# Mutating a minibinder against a DUF503 domain-containing protein

The site on this Oceanithermus DUF503 domain-containing protein poses a mixed chemical problem. Aromatic rings and a proline lie among charged side chains and loop backbone, so a binder must cover nonpolar surface while accommodating polar groups that would otherwise bond to water. Every structure and binding outcome here is computed, and none comes from measurement.

Target sequence: MKTYVGVFTARLETPWVTSLKEKRAVIRPVMERIKARFPVSAARVAGLDEHGWEQVGFSVVGGDAEWVDGVLDAVERFLYAAGEYRVVVLAREVLVFDGTMTPGAER

Starting binder: MLSRSEKVSRVRRRLEAAADRMNDEQRQAANSMIRMLRAVLRRSSDDADFRERFKEVLRQSLRELRSLMPDEDFDVIDDIERVVDA

Predicted starting complex, target first:
Amino acid sequence: MKTYVGVFTARLETPWVTSLKEKRAVIRPVMERIKARFPVSAARVAGLDEHGWEQVGFSVVGGDAEWVDGVLDAVERFLYAAGEYRVVVLAREVLVFDGTMTPGAER
Amino acid sequence: MLSRSEKVSRVRRRLEAAADRMNDEQRQAANSMIRMLRAVLRRSSDDADFRERFKEVLRQSLRELRSLMPDEDFDVIDDIERVVDA
Repeated sequence: MKTYVGVFTARLETPWVTSLKEKRAVIRPVMERIKARFPVSAARVAGLDEHGWEQVGFSVVGGDAEWVDGVLDAVERFLYAAGEYRVVVLAREVLVFDGTMTPGAER
Repeated sequence: MLSRSEKVSRVRRRLEAAADRMNDEQRQAANSMIRMLRAVLRRSSDDADFRERFKEVLRQSLRELRSLMPDEDFDVIDDIERVVDA
């Protein structure tokens, strides 16, 4: 039995936004709706001090790679449909985690 | 002389007229542009604020569309760019 971790990161571009407060008002409701609808962890990961863009990330853990990928696919589609921004996908990956990867402790 | 609402409407209609010739990636870019322009229309405080935000959305969105389209399909981009100056 294997554990899969899905990771999806994107930059949201808000070229029409002129303040951090306005950016947060555009992005926060979308992030909250995603967290409410999908079994994902979500975070704002870069661009926190910029009003014209923000990088966001999502992760999900599951025992079925196809299910994990389907969750991320649904999050991506929702992200494209839900908000008043341009989406630039930066990464979308499904990784196997079987407990044998130990950084700095191998051999 | 075009009103704010008419500028947004012209861009939307031009993109909709081209939609049958767009692939999925191009349609996503066009739909994002339309949503942002509607937000600009709703949130701008005056004509000067609208003009600046409208230009920024178009500048960024048209750069994206140009990168997604073959050169021979630039007519839609040229038509939309004219709305900036209208």

The 86-residue binder meets the target through helices 2 and 3. Each round mutates the best binder so far, called the reference, and is compared with it.

## Round 1: R14→L + R43→H

Modelling R14→L + R43→H suggests better binding to the target. Binder position 14, in helix 1, has no lasting target contact with either residue. In helix 2, H43 lies against target W16 as the arginine did, while binder M36 loses contact with target R86. These contacts do not explain the gain or assign it to either mutation. Both enter the reference.

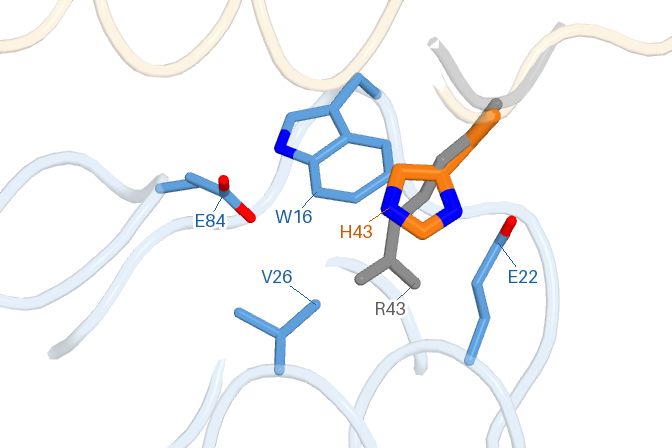
R43→H with target W16, E22, V26 and E84, showing the old side chain in gray, the new in orange and target residues in blue. Each close-up shows one of several predicted models, with close polar atoms joined by dashes; only those that persist from model to model count as bonds in the text.

## Round 2: A39→Y + E56→I

The modelled interface after A39→Y + E56→I is plausibly less stable. In helix 2, Y39 keeps alanine's contacts with target W16 and E84, reaches V26 and hydrogen-bonds to E22. In helix 3, I56 touches target W16 as well as P15, and binder Q60 gains target R86. However, binder M36 loses target P15, H43 loses W16, and R53 loses its bond to the W16 backbone. The added bulk may displace established contacts. The reference stands.

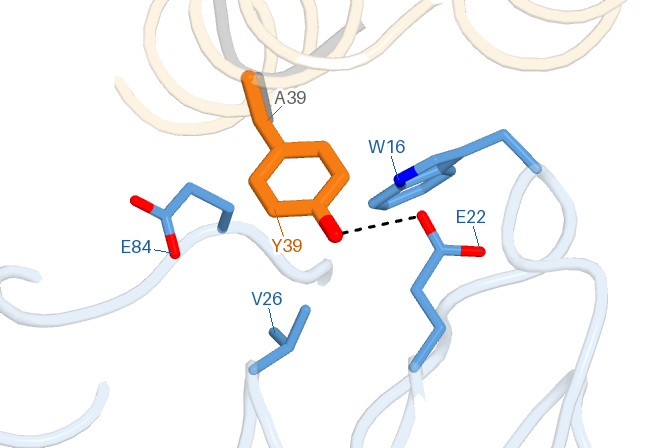
A39→Y with target W16, E22, V26 and E84.

## Round 3: A39→Y + R42→N

The prediction for A39→Y + R42→N is that binding is sharply down. Y39 again reaches target E22 and V26, and binder M36 and H43 again lose target P15 and W16, respectively, although M36 regains R86. The short, neutral N42 in helix 2 also gives up arginine's salt bridge to target E84, which may compound the crowding. Neither mutation is kept.

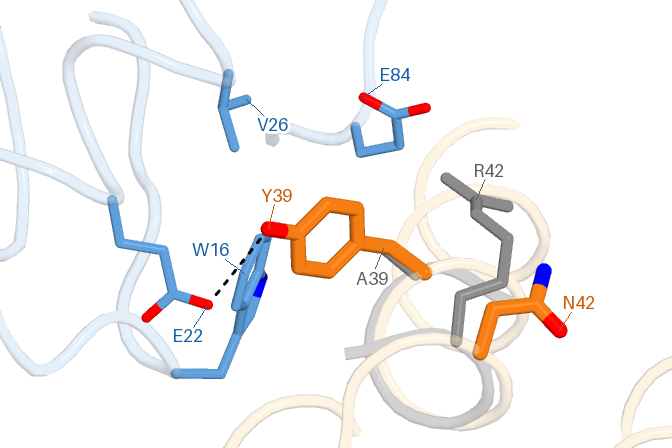
A39→Y + R42→N with target W16, E22, V26 and E84.

## Round 4: R35→N

For R35→N, the computed change in binding is essentially none. Binder R35, in helix 2, hydrogen-bonds to the backbone of target Y80 and G83 and rests against E84. Asparagine retains only the G83 bond, so arginine's length and charge appear dispensable here. The reference keeps R35.

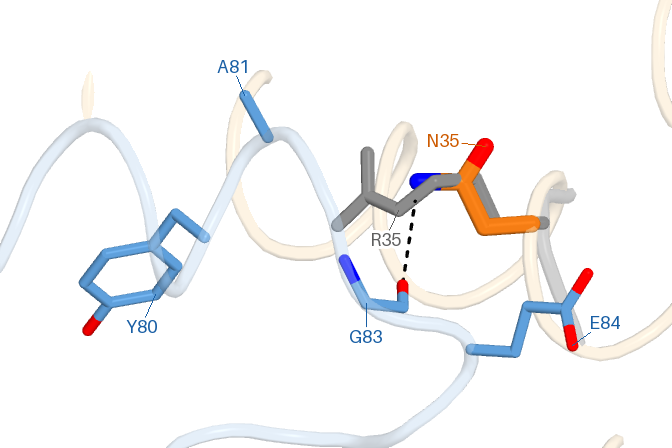
R35→N with target Y80, A81, G83 and E84.

## Round 5: R35→P + V57→I

Predicted affinity with R35→P + V57→I is compromised. P35 touches target E84 but cannot donate hydrogen bonds, and proline tends to distort helices. In helix 3, I57 contacts target W16 just as valine does. Proline is the likelier cause, though the two are not separated. Both are discarded.

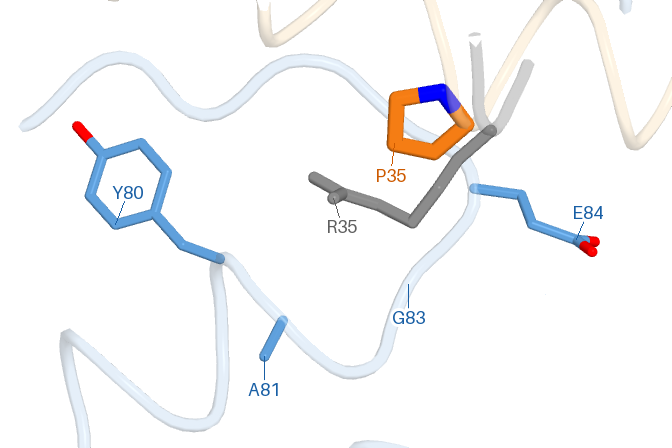
R35→P with target Y80, A81, G83 and E84.

## Round 6: R53→K

Following R53→K, predicted binding to the target is greatly reduced. From helix 3, binder R53 lies against target W16, hydrogen-bonds to its backbone and to T18, and forms a salt bridge with E22. Lysine keeps only the W16 packing, and binder Q60 stops packing against target E13. Charge alone seems insufficient: arginine's flat guanidinium group can serve several partners at once. R53 stays.

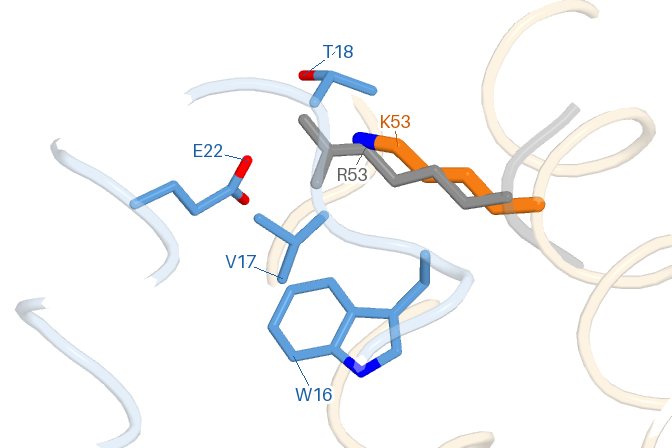
R53→K with target W16, V17, T18 and E22.

## Round 7: Q60→N

Modelling Q60→N suggests stronger binding to the target. The shorter amide in helix 3 keeps the hydrogen bond to target E13 and the contact with P15, trading packing against E13 for a hydrogen bond to R86. Linking these two strand residues with a less flexible side chain may account for the gain. N60 joins the reference.

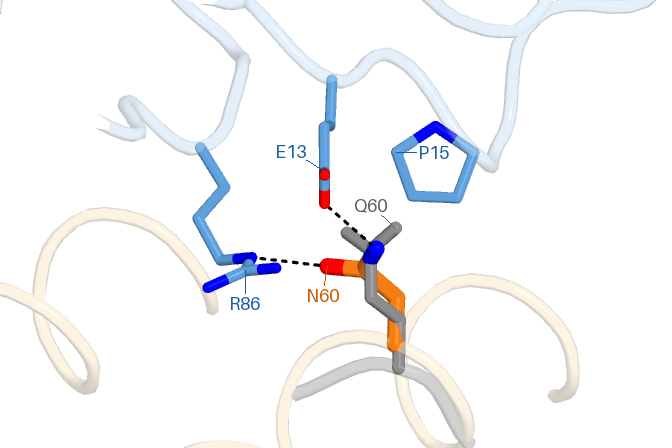
Q60→N with target E13, P15 and R86.

## Round 8: M36→G

The interface after M36→G is predicted to be far less stable. Binder M36 extends from helix 2 to target P15, W16, E84 and Y85, spanning both loops of the site. With glycine, no reliable bound arrangement emerges, probably because this nonpolar filling is gone and the helix is more flexible. M36 stays.

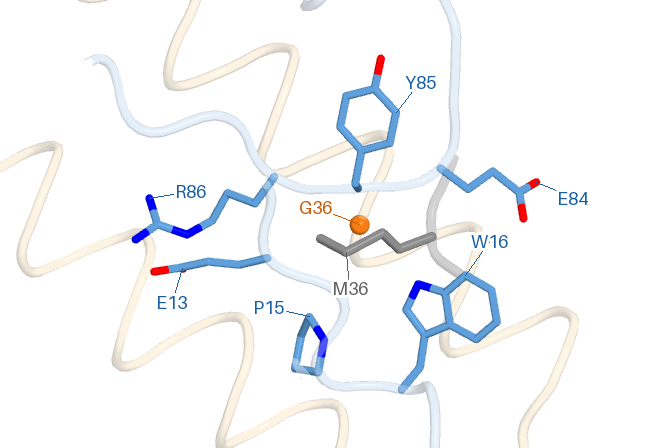
M36→G with target E13, P15, W16, E84, Y85 and R86.

## Round 9: S32→N + E64→H

The computed call for S32→N + E64→H is a steep drop in binding. In the reference, binder S32 in helix 2 only grazes target Y80, Y85 and R86, while E64 in helix 3 packs and forms a salt bridge with R86. The variant cannot be placed with confidence, so crowding at 32 and lost charge at 64 are both possible causes. Neither mutation is adopted.

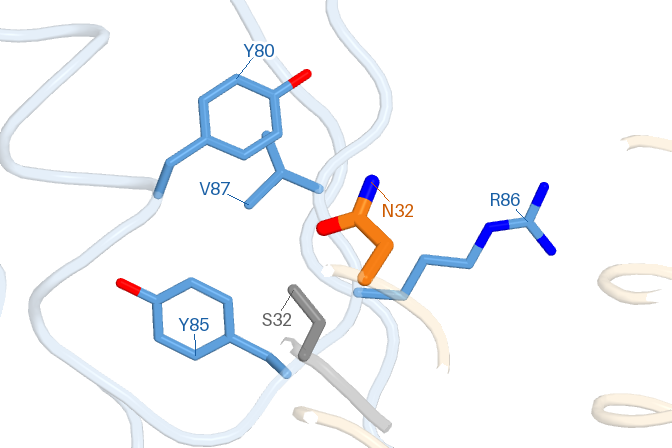
S32→N with target Y80, Y85, R86 and V87.

## Round 10: R35→L + E64→T

For R35→L + E64→T, the predicted change in binding is a decrease. L35 keeps contact with target E84 but loses A81 and both backbone bonds. T64 still touches target R86, with a hydrogen bond replacing the salt bridge. As with proline, the lack of a donor at 35 may matter, but threonine could contribute. The reference is unchanged.

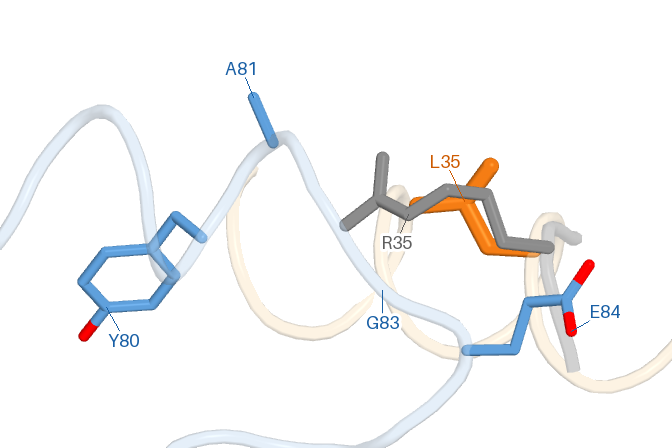
R35→L with target Y80, A81, G83 and E84.

## Round 11: Q28→R + M36→G

Expected affinity with Q28→R + M36→G is severely compromised. Binder Q28, in helix 2, lies against target Y80 in the reference, but the variant has no dependable placement. M36→G alone has that effect, so little is learned about R28 except that it provides no rescue. Both are dropped.

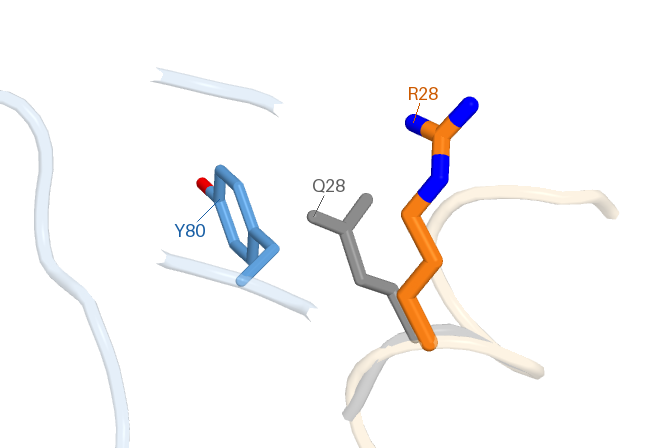
Q28→R with target Y80, with the variant laid onto the reference pose.

## Round 12: Q28→I + E64→H

Following Q28→I + E64→H, predicted binding is essentially unaltered. I28 takes over the contact with target Y80, and H64 packs against target R86 with a hydrogen bond in place of the salt bridge. Histidine's tolerance here points to S32→N, alone or in combination, as the problem in round 9. The reference stands.

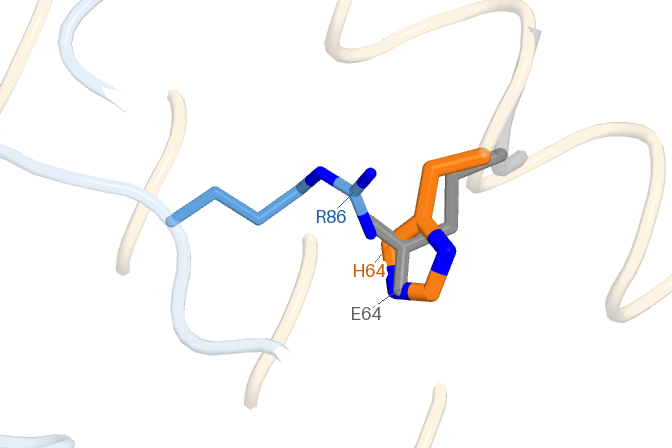
E64→H with target R86.

## Round 13: E56→K + E64→Q

Modelling E56→K + E64→Q suggests roughly unchanged binding. K56 rests on target P15 despite the charge reversal, presumably through the methylene groups that lysine and glutamate share. Q64 touches and hydrogen-bonds to target R86, again suggesting that the salt bridge is optional. Neither is carried forward.

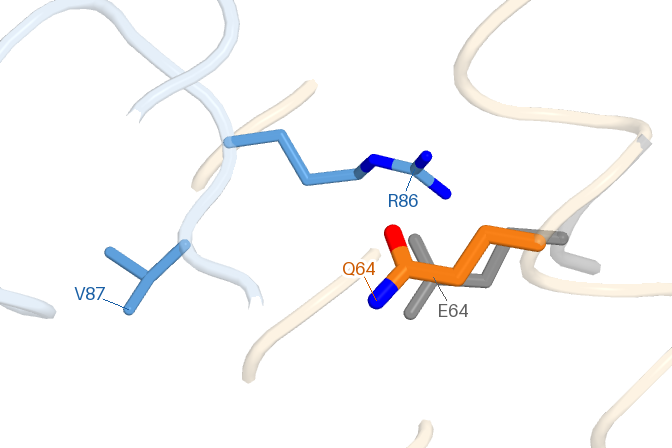
E64→Q with target R86 and V87.

## Round 14: I34→M + R63→E

The modelled interface after I34→M + R63→E is plausibly more stable. Neither binder position, in helices 2 and 3 respectively, holds a steady target contact before or after. The bond from binder N60 to target R86 now involves backbone. An indirect effect on helix packing or charge is possible, but the contacts leave the gain unexplained. Both enter the reference.

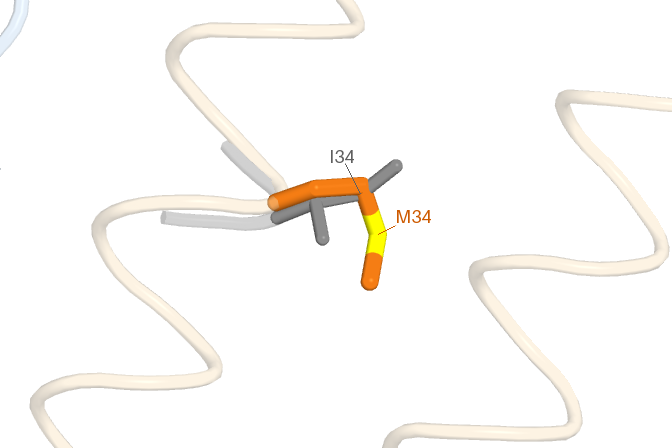
I34→M, with no target residue near enough to draw.

## Round 15: Q28→I

The prediction for Q28→I is that binding is about flat. Isoleucine and glutamine both lie against target Y80, and the more hydrophobic side chain brings no evident advantage, consistent with round 12. Q28 stays.

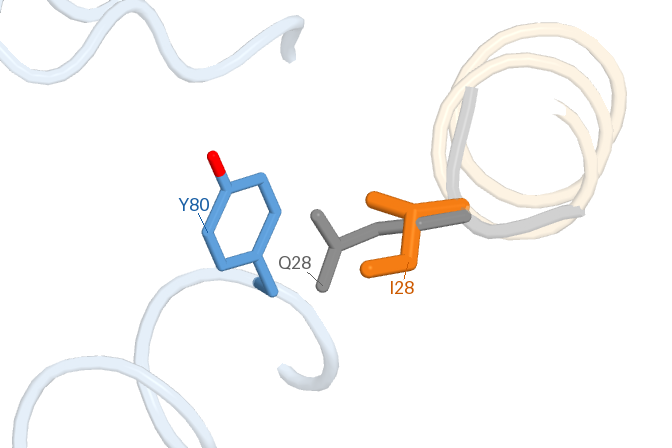
Q28→I with target Y80.

## Round 16: R35→K + E56→G

For R35→K + E56→G, the computed change in binding is a large decrease. K35 still touches target E84 and bonds to the Y80 backbone, but exchanges the G83 bond for one to A81. G56 scarcely reaches target P15 and may loosen helix 3. Either could be responsible, since every tested replacement at 35 that lacks the G83 bond comes with a second mutation. Both are discarded.

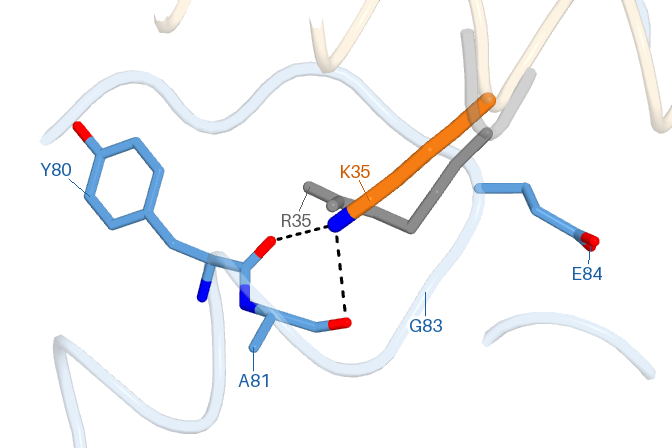
R35→K with target Y80, A81, G83 and E84.

## Round 17: N60→F + E64→D

Predicted affinity with N60→F + E64→D is heavily compromised, and no trustworthy complex emerges. Phenylalanine is bulky and cannot reproduce the side-chain hydrogen bonding of N60, which sits by target E13, P15 and R86. Aspartate keeps the charge of E64 but has less reach toward target R86. Their effects cannot be separated, and neither is kept.

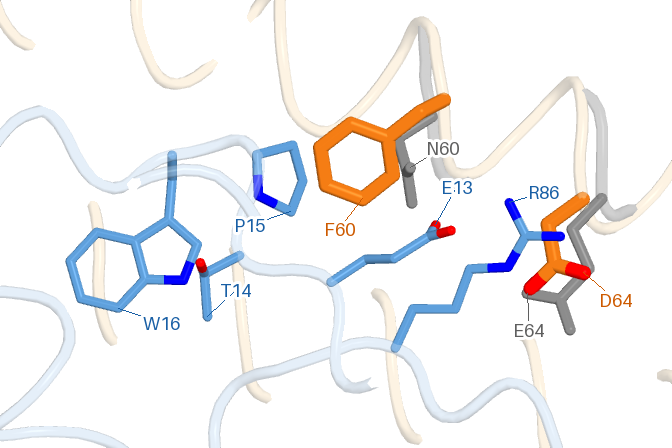
N60→F + E64→D with target E13, T14, P15, W16 and R86, with the variant laid onto the reference pose.

## The final design and what the target wants

The best design comes from round 14 and carries R14→L, I34→M, R43→H, Q60→N and R63→E. Its interface is modelled with confidence, and its predicted binding is far better than that of the starting binder.

Final binder: MLSRSEKVSRVRRLLEAAADRMNDEQRQAANSMMRMLRAVLRHSSDDADFRERFKEVLRNSLEELRSLMPDEDFDVIDDIERVVDA

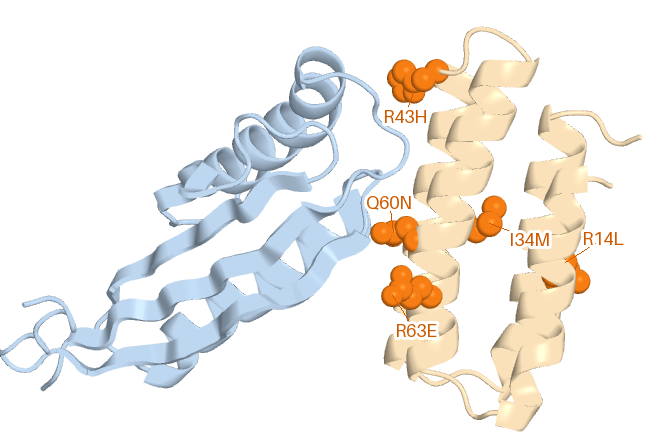
The final complex, with the target in pale blue, the binder in pale orange and side chains that differ from the start as orange spheres.

The predictions favor nonpolar cover over the target's loops, with binder M36 spanning P15, W16, E84 and Y85, and binder A39, V40, H43 and V57 surrounding W16. Around this patch they favor arginine at 53 for target W16, T18 and E22, and asparagine at 60 between target E13 and R86. These two preferences and the value of M36 rest on single mutations.

Paired mutations more tentatively support small residues at binder positions 32 and 39, R42 opposite target E84, and a side chain at 56 long enough to reach target P15. At 35, arginine and asparagine both serve, and both bond to the target G83 backbone. Position 28 accepts glutamine or isoleucine, and 64 appears to accept glutamate, glutamine or histidine.

The predictions argue most clearly against glycine at 36 and lysine at 53. They also counsel caution with helix-breaking residues at 35 or 56, and with aromatic bulk at 39 or 60.